# Side-chain replacements in a minibinder against a bacterial START domain protein

The target is a bacterial coenzyme Q-binding protein COQ10 START domain-containing protein.

Target sequence: MINSFQRQSFFRCISSRKIIKCSLEDLWLIISSKSNLELFHPFCKKNNAIIWNGNGSEDELEYLNGRKMKRKFVRWEEGIGYDLYINQLDKPRSFVSWRITKIKEGSQIKITVYPYLFNKKYKMLMFFPFYFFIYPLLKSYLNSVVNGLDYYLKTSHPVKKNQFGRHIWFS

Starting binder: MKDTPETKAMRKELKRLRREIIREIKRVLMEDISDEESDRSQALVIALAQQYAELKKELKEAEQ

Structure prediction before any mutation:
């Protein structure tokens, strides 16, 4: 089921990248810790680990508006990143990839979201709604998350709720 | 400089369509709905987005 869903649905994605003046080791330590979204995610109300042991990890993200999403980690590469499905129930809805790399001036984080809106039936017809409505909203969301990570790693202070602006879907 | 009554009405309708499109996308991405409800919402997003695009083109022509 996951392989079939993953194979069929993911043609369009949104990414955000941020250069962070920190070691790769420090960046990994933060994003691989349980409940890490409470430290830097500006739309996170609560982030509770269910199982936290690398590949196969599961946690719950509660957004500021009370909506709860479950994250199921299906690939975990120590010091490199991880892949996960995010959905309200046990069924995957969107795929998310986190990758970190060492660069000359520090580290780079890249978060990529593949929203489930693009099954075979609506694949081509969803072009306009994706680029005009979905892309800007998810790009804004991802930008706020990577900005929060940069802020936390720079200051050691948790990101305040809505620190980079409210979001119509998550605040 | 300022809208006519016609272009003002078009802008109001564009805002309504945008709100509905965003609401239906949220339903698909974040709410616990059946596969049938999801397909229906995705079809609705496509239809509303087409209406939005056509009205936006009409507004642009009315402003020229």
């Amino acid at each position: 089921m996951i392989n079939s869903f993953q194979r069929q649905s993911f043609f369009r994605c949104i990414s955000s990248r941020k250069i962070i003046k920190c070691s790769l080791e420090d960046l990994w330590l933060i994003i691989s810790s349980k409940s890490n979204l409470e430290l830097f995610h500006p739309f996170c109300k609560k982030n509770n680990a269910i199982i936290w042991n690398g590949n196969g990890s599961e946690d719950e993200l509660e957004y500021l508006n009370g909506r709860k999403m479950k994250r199921k980690f299906v690939r975990w590469e120590e010091g490199i990143g991880y892949d996960l499905y995010i959905n309200q129930l046990d069924k995957p809805r969107s795929f998310v990839s986190w990758r970190i790399t060492k660069i000359k001036e520090g580290s780079q984080i890249k978060i990529t979201v593949y929203p489930y809106l693009f099954n075979k039936k609506y694949k081509m017809l969803m072009f306009f709604p994706f680029y005009f409505f979905i892309y800007p909203l998810l790009k804004s969301y991802l930008n706020s998350v990577v900005n929060g990570l940069d802020y936390y790693l720079k200051t050691s202070h948790p990101v305040k709720k809505n620190q980079f602006g409210r979001h119509i879907w998550f605040s | 400089m300022k809208d006519t009554p016609e272009t003002k009405a078009m802008r109001k309708e564009l805002k309504r369509l945008r709100r509905e499109i965003i609401r239906e996308i949220k339903r698909v991405l974040m709410e616990d709905i059946s596969d049938e409800e999801s397909d229906r919402s995705q079809a609705l997003v496509i239809a509303l987005a087409q209406q939005y695009a056509e009205l936006k083109k009409e507004l642009k022509e009315a402003e020229q």

All structures and binding effects here are inferred by computation, not observed in experiments.

## Design 1: p.Asp32Met

The starting binder is the first incumbent, or best design so far. Its loop residue Asp32 rests against target Leu89. What does methionine do here?

Prediction: This design is expected to be a weaker binder. Met32 lies against target Lys91 instead, where a neutral side chain cannot pair with the charge. The incumbent stays.

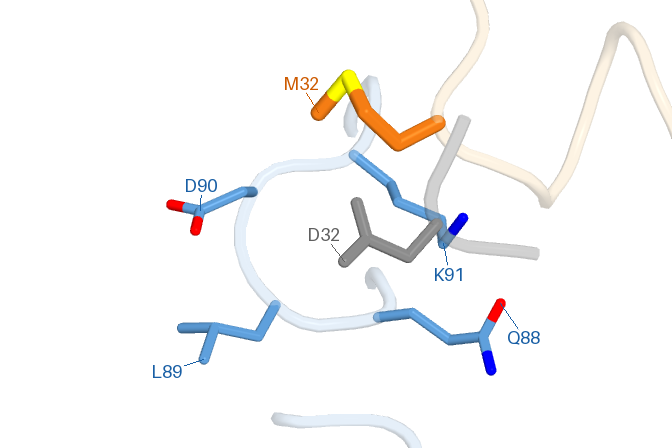
p.Asp32Met near target Leu89 and Lys91, with the old side chain gray, the new one orange and target residues blue. Only one of the repeated predictions is pictured each time, with dashes for its possible hydrogen bonds; only those that persist from model to model count as bonds in the text.

## Design 2: p.Tyr52Gly

Tyr52, in the binder's second helix, touches target Phe133. What follows from removing its side chain?

Prediction: The replacement is predicted to destabilize the complex and is dropped. Gly52 makes no lasting contact. Binder Ile25 picks up Phe133, but this probably cannot offset a missing ring and glycine's poor fit to helices.

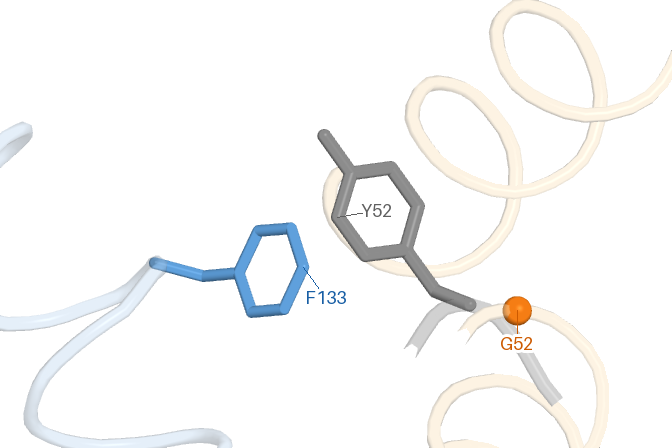
p.Tyr52Gly beside target Phe133.

## Design 3: p.Ile21Phe

Ile21, in the binder's first helix, also meets target Phe133. How does a second aromatic ring fare there?

Prediction: The design is far less likely to bind, by the model, and is discarded. No reliable arrangement of the complex emerges. The rigid ring may be too bulky for the space isoleucine fills.

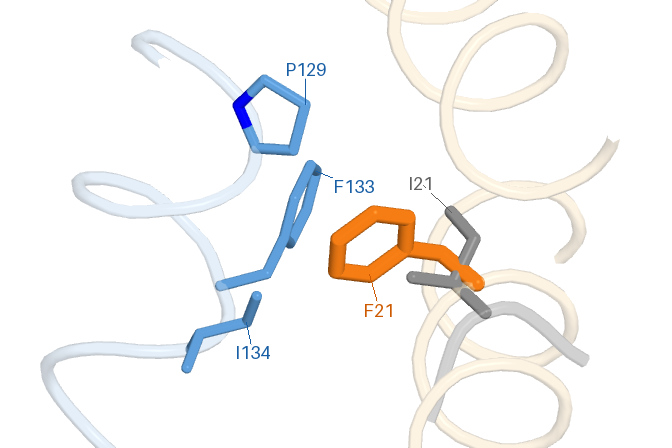
p.Ile21Phe near target Pro129, Phe133 and Ile134.

## Design 4: p.Val28Ile, p.Leu29Trp, p.Gln42Ser, p.Tyr52Ala

Binder Val28, Leu29 and Gln42 all touch target Leu117. Leu29 also reaches Trp169, Gln42 reaches Tyr122 and Met126, and Tyr52 meets Phe133. What happens when the first two grow and the others shrink?

Prediction: A much weaker binder is expected, so the incumbent stays. Its placement is uncertain. Crowding around tryptophan and lost packing along the second helix are plausible but inseparable causes.

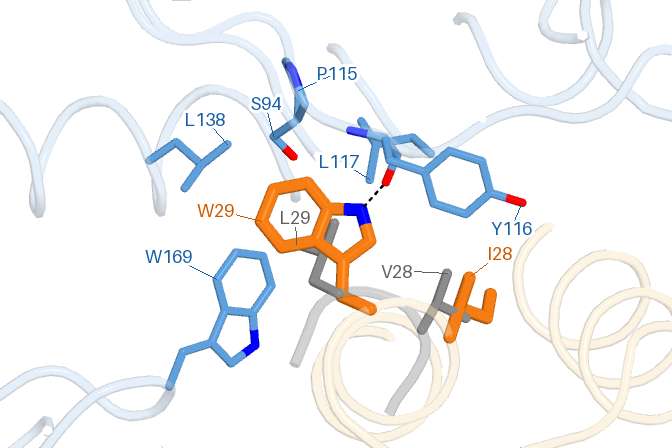
p.Leu29Trp and p.Val28Ile near target Tyr116, Leu117 and Trp169.

## Design 5: p.Lys26Glu

Lys26, in the binder's first helix, lies against target Trp169. What does reversing its charge do?

Prediction: The replacement is predicted to stabilize the complex greatly, and this design becomes the incumbent. Glu26 keeps the Trp169 contact and forms a salt bridge with target Arg67, while binder Asp39 gains a hydrogen bond to target Tyr122. A likely reason is that attraction to Arg67 replaces repulsion between positive charges.

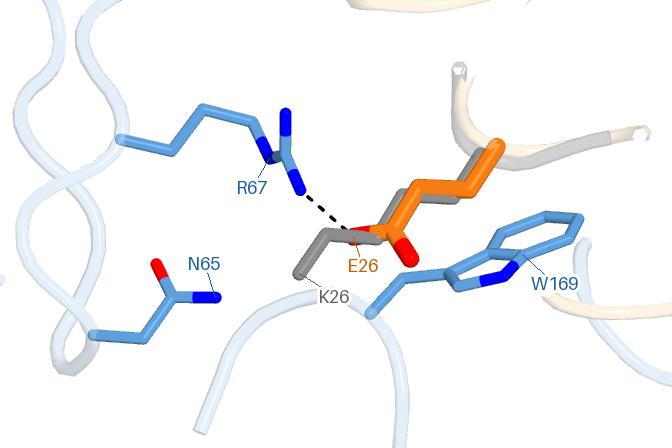
p.Lys26Glu beside target Arg67 and Trp169.

## Design 6: p.Asp32Glu

In the new incumbent, Asp32 forms a salt bridge with target Lys91. Does a longer acid change matters?

Prediction: The design is about as likely to bind, by the model, and the incumbent stays. Glu32 has no persistent partner, suggesting that this particular salt bridge contributes little.

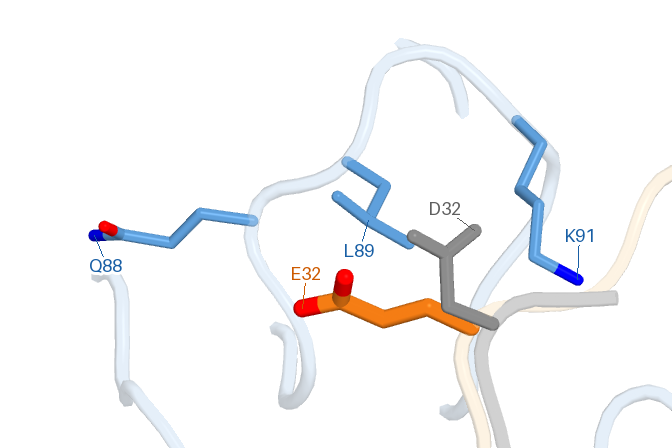
p.Asp32Glu near target Leu89 and Lys91.

## Design 7: p.Glu26Tyr, p.Gln42Met

Binder Glu26 pairs with target Arg67 and touches Trp169, while Gln42 meets target Tyr122 and Met126. How do more hydrophobic residues compare?

Prediction: The pair is predicted to destabilize the complex severely and is dropped. The model finds no dependable binding position. Tyrosine cannot supply the salt bridge, a probable cost, although Met42 may contribute too.

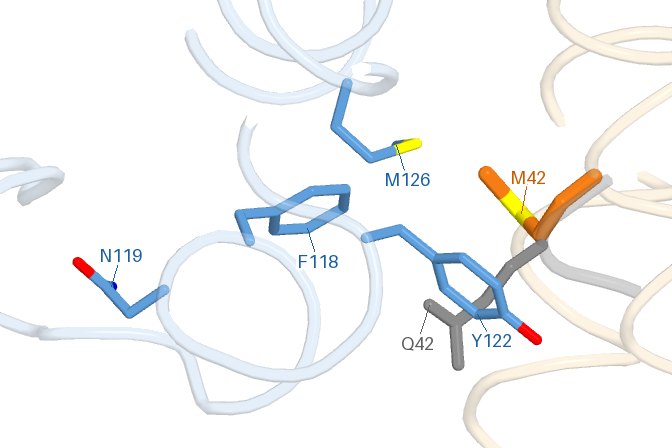
p.Gln42Met near target Phe118, Tyr122 and Met126.

## Design 8: p.Leu29Ile, p.Met30Val, p.Gln42Arg, p.Ala43Tyr

Binder Leu29 touches target Pro115, Tyr116 and Trp169, and Met30 touches Arg67, Trp169 and Phe170. Binder Gln42 and Ala43 both meet target Tyr122. What comes of reshaping both patches?

Prediction: This is expected to be a far weaker binder, leaving the incumbent in place. Without a trustworthy pose, the cause is unclear. Isoleucine and valine branch near the backbone and may fit poorly, while arginine and tyrosine add considerable bulk.

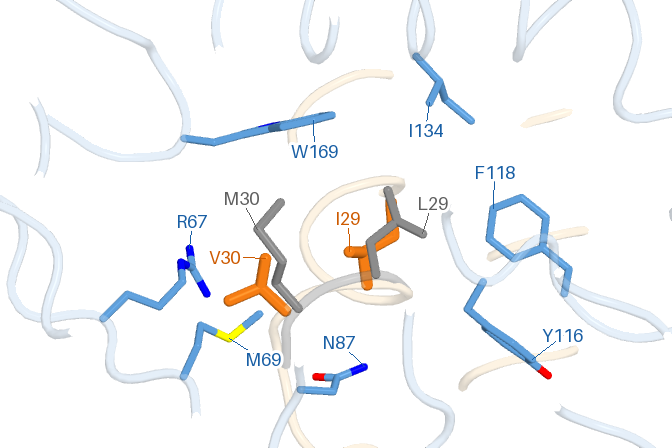
p.Leu29Ile and p.Met30Val, laid onto the earlier design's pose, near target Arg67, Tyr116 and Trp169.

## Design 9: p.Asp39Glu, p.Ala49Glu

In the binder's second helix, Asp39 pairs with target Lys121 and hydrogen-bonds to Tyr122. Ala49 sits against target Phe128 and Pro129. What does glutamate do at both sites?

Prediction: The design is less likely to bind, by the model, and is set aside. The binder shifts, loosening its hold on target Trp169. Glu39 pairs with target Arg7 and Lys123, while Glu49 lies against Phe128, Pro129 and Phe133. A charge on that nonpolar patch may be the problem.

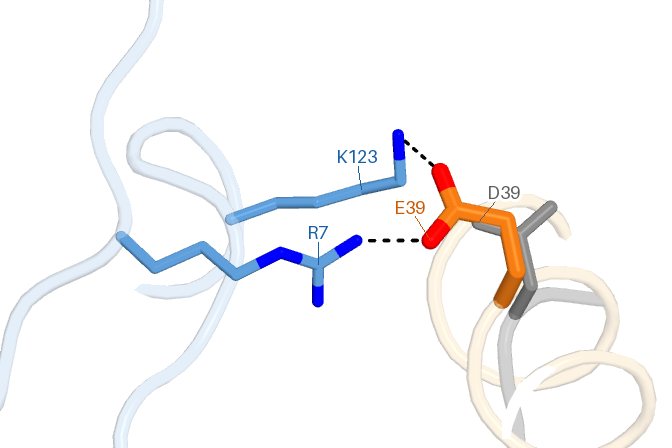
p.Asp39Glu with target Arg7 and Lys123, the old binder laid onto the new pose.

## Design 10: p.Arg18Gln, p.Ile33Glu, p.Ala49Leu, p.Tyr52Arg

Binder Arg18 and Tyr52 touch target Phe133, Ala49 meets Phe128 and Pro129, and binder Ile33 has no regular partner. How does this combination fare?

Prediction: It is predicted to destabilize the complex greatly and is not kept. The binder cannot be placed with confidence. Leucine may overfill the space at 49, and arginine may poorly replace the ring at 52, but neither is tested alone.

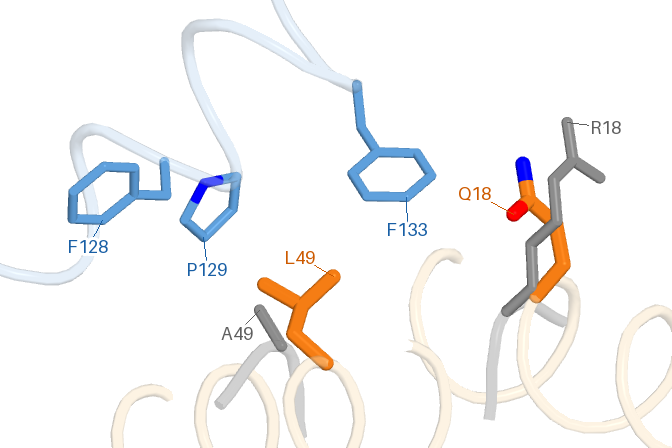
p.Ala49Leu and p.Arg18Gln near target Phe128, Pro129 and Phe133.

## Design 11: p.Leu29His

Binder Leu29 nestles against target Pro115, Tyr116 and Trp169. What does a polar ring do there?

Prediction: A weaker binder is expected, and the incumbent stays. In a shifted pose, His29 touches target Tyr116, Leu117 and Lys120 and hydrogen-bonds to Tyr122. The salt bridge from binder Glu26 to target Arg67 disappears, as does binder Ile22's backbone hydrogen bond to Trp169. Leucine's shape and nonpolar surface seem to help seat this helix.

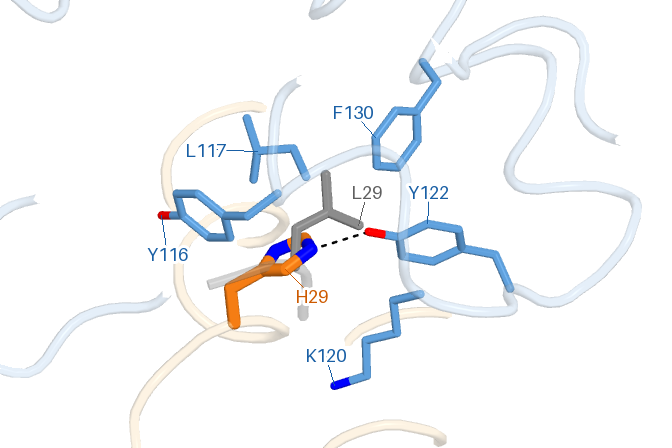
p.Leu29His among target Tyr116, Leu117, Lys120 and Tyr122, the old binder laid onto the new pose.

## Design 12: p.Met30Asn, p.Ala53Leu

Binder Met30 lies against target Arg67, Trp169 and Phe170, and Ala53 against Phe128. What if the first becomes polar and the second larger?

Prediction: Binding is much less likely, by the model, and both replacements are dropped. The binder moves, leaving Asn30 merely grazing target Lys91 and Leu53 without a stable partner. Losing nonpolar contact with the aromatic pair is a plausible cause, though Leu53 may share responsibility.

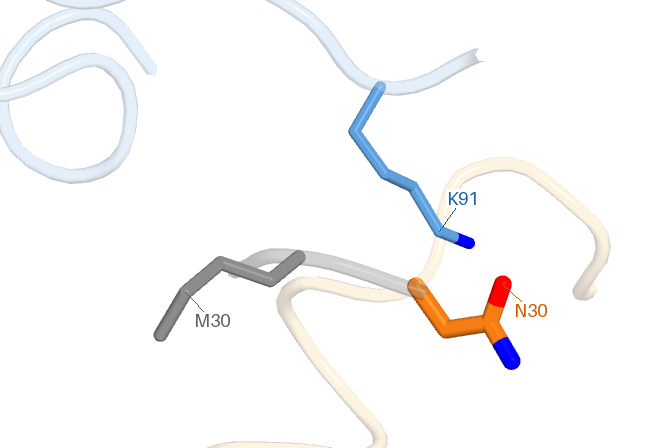
p.Met30Asn near target Lys91, the old binder laid onto the new pose.

## Design 13: p.Ile22Val, p.Ile46Arg

Binder Ile22 touches target Leu137, Ile168 and Trp169, and Ile46 touches Tyr122, Leu125 and Met126. What follows from trimming one and charging the other?

Prediction: The design is expected to be a much weaker binder and is discarded. As the pose shifts, Val22 keeps its packing partners but loses the backbone hydrogen bond to Trp169. Arg46 retains only Leu125. Its charge on a largely hydrophobic surface is the likelier culprit.

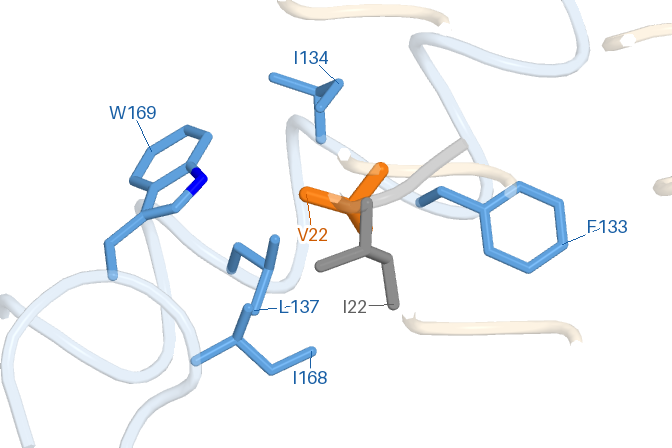
p.Ile22Val beside target Leu137, Ile168 and Trp169.

## Design 14: p.Glu26Asn, p.Ile33Asp, p.Asp35Ser, p.Asp39Glu

Binder Glu26 pairs with target Arg67, and Asp39 with Lys121. Binder Ile33 and Asp35 have no consistent contacts. What does redistributing the acids do?

Prediction: These replacements are predicted to destabilize the complex sharply, so the incumbent stays. Asp33 pairs with target Lys91, Glu39 hydrogen-bonds to Asn119, and Ser35 remains free. Asn26 hydrogen-bonds to Arg67 but offers no charge, which may account for part of the loss.

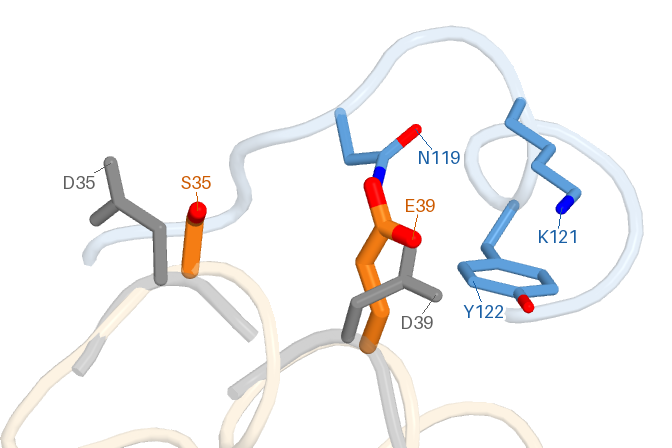
p.Asp39Glu and p.Asp35Ser near target Asn119, Lys121 and Tyr122.

## Design 15: p.Ile22Val, p.Ser38Asn, p.Asp39Glu, p.Ala43Leu

Binder Ile22 meets target Leu137, Ile168 and Trp169, while Ser38 has no settled partner. Binder Asp39 pairs with target Lys121 and, like Ala43, touches Tyr122. How do these replacements fare together?

Prediction: The design is expected to be a stronger binder and becomes the incumbent. Val22 preserves isoleucine's contacts. Asn38 reaches target Tyr116, Glu39 meets Phe118, and Leu43 touches Phe118 and Tyr122. Fuller coverage of these rings may explain the gain, though no replacement can claim it alone. Val22 and Glu39 also occur in discarded designs, so their company evidently matters.

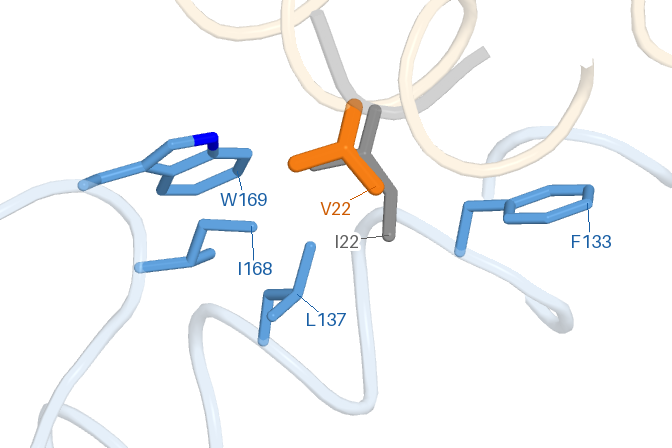
p.Ile22Val with target Phe133, Leu137, Ile168 and Trp169.

## Design 16: p.Met30Leu, p.Val45Ile

Binder Met30 now touches target Arg67, Met69, Trp169 and Phe170, and Val45 touches Pro129. What do these conservative replacements do?

Prediction: Together they are predicted to stabilize the complex, giving a new incumbent. Both keep their partners, and Leu30 adds a backbone hydrogen bond to Arg67. Binder Leu29 leaves Trp169, but it and Asp32 gain hydrogen bonds to target Gln88 and Leu89, respectively. A snugger fit may seat the binder's loop better.

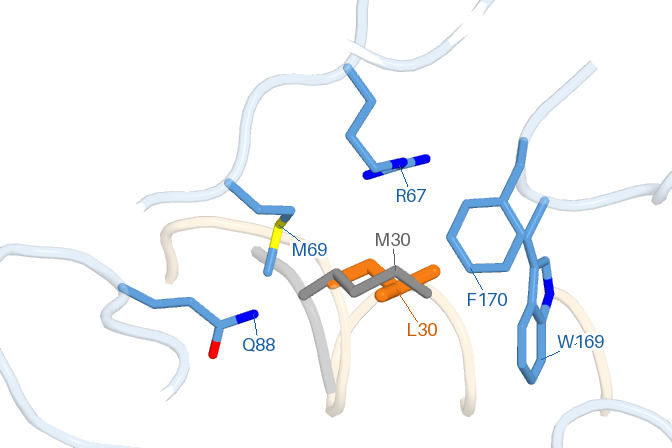
p.Met30Leu among target Arg67, Met69, Gln88, Trp169 and Phe170.

## Design 17: p.Glu26Gln, p.Leu29Phe

Binder Glu26 pairs with target Arg67, while Leu29 touches Pro115 and Tyr116 and hydrogen-bonds through its backbone to Gln88. How do an amide and an aromatic ring compare?

Prediction: The design is far less likely to bind, by the model, and is dropped. Gln26 still touches Arg67, but neither it nor binder Glu31 forms a salt bridge there. Phe29 meets target Pro115, Leu138 and Trp169, while binder Val22 loses Trp169. Lost charge pairing and crowding may both contribute.

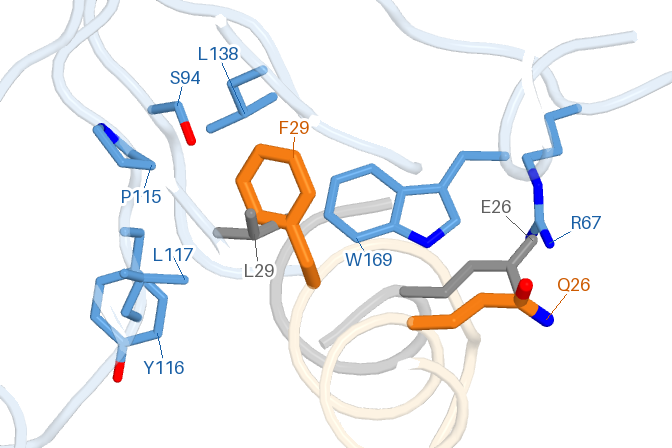
p.Leu29Phe and p.Glu26Gln near target Arg67, Pro115, Leu138 and Trp169.

## Design 18: p.Ile25Leu, p.Ala53Gln

Binder Ile25 contacts target Phe133, Ile134 and Trp169, and Ala53 contacts Phe128. What do different branching and a longer polar side chain bring?

Prediction: A weaker binder is expected, and the incumbent stays. Both new residues keep the same partners, so their contacts do not explain the decline. Elsewhere, binder Leu29 and Asp32 lose their hydrogen bonds to target Gln88 and Leu89, though Asp32 gains one to Gln88.

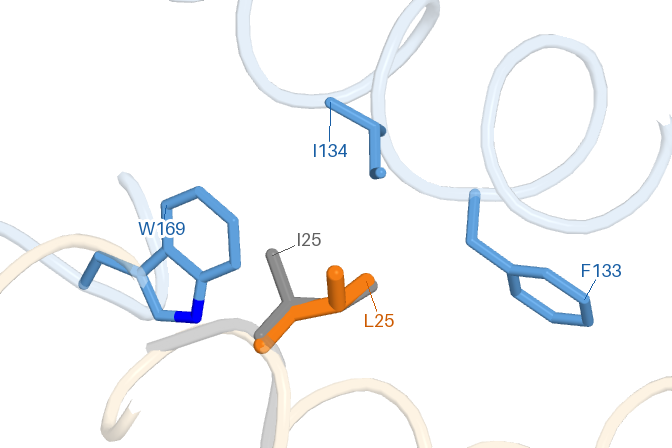
p.Ile25Leu beside target Phe133, Ile134 and Trp169.

## Design 19: p.Leu30Phe, p.Asp35Asn, p.Leu43Thr, p.Ala53Val

Binder Leu30 touches target Arg67, Met69, Trp169 and Phe170, and Asp35 now pairs with Lys91 and Arg93. Leu43 covers target Phe118 and Tyr122, and Ala53 meets Phe128. What is the combined effect?

Prediction: The replacements are predicted to destabilize the complex greatly and are not kept. Phe30 loses Met69, Asn35 forms no salt bridges, and Thr43 trades its packing for a hydrogen bond to Tyr122. Val53 adds target Phe132, apparently too little to offset these losses.

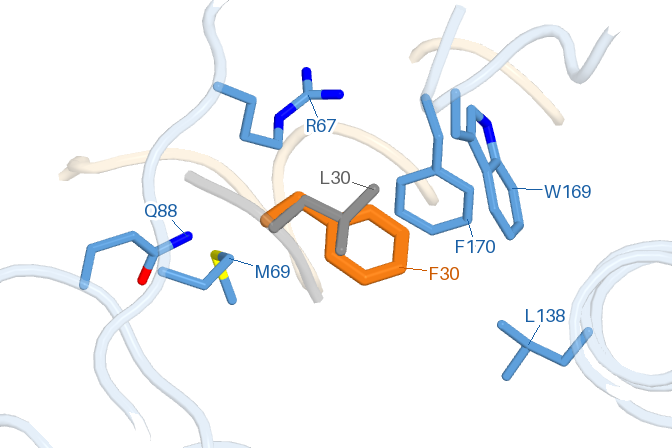
p.Leu30Phe near target Arg67, Met69, Trp169 and Phe170.

## The resulting binder

Design 16 is the best overall, carrying p.Ile22Val, p.Lys26Glu, p.Met30Leu, p.Ser38Asn, p.Asp39Glu, p.Ala43Leu and p.Val45Ile. It is expected to be a much stronger binder than the starting design, with a confidently modelled interface.

Final binder: MKDTPETKAMRKELKRLRREIVREIERVLLEDISDEENERSQLLIIALAQQYAELKKELKEAEQ

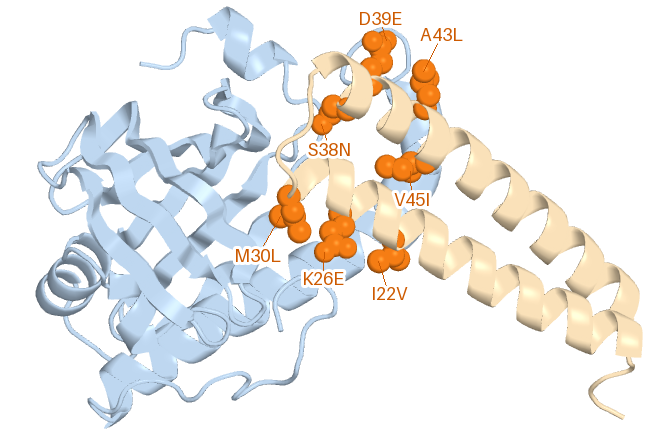
The whole final complex, with the target pale blue, the binder pale orange and side chains that differ from the start as orange spheres.

## What this target wants from a binder

The predictions most clearly favor glutamate at binder position 26, pairing with target Arg67 beside Trp169. Around it, they favor medium-sized aliphatic residues: Ile21 and Ile25 against target Phe133, valine or isoleucine at 22 against Leu137 and Ile168, Leu29 against Pro115 and Tyr116, and Leu30 against Trp169 and Phe170.

On the second helix, the favored design puts Leu43 on target Phe118 and Tyr122, Ile45 on Pro129, and Ile46 on Leu125 and Met126. Small alanines at 49 and 53 and the ring of Tyr52 cover the patch around target Phe128 and Phe133. Among polar residues, Gln42 hydrogen-bonds to the target backbone and Asp35 pairs with Lys91 and Arg93, while position 32 accepts either acid.

The predictions argue against losing the negative charge at 26, placing rings at 21 or 29, or stripping the side chain from 52. With less certainty, because those replacements come in combinations, they also disfavor a polar or aromatic residue at 30, charges at 46 or 49, and anything larger than alanine at 53.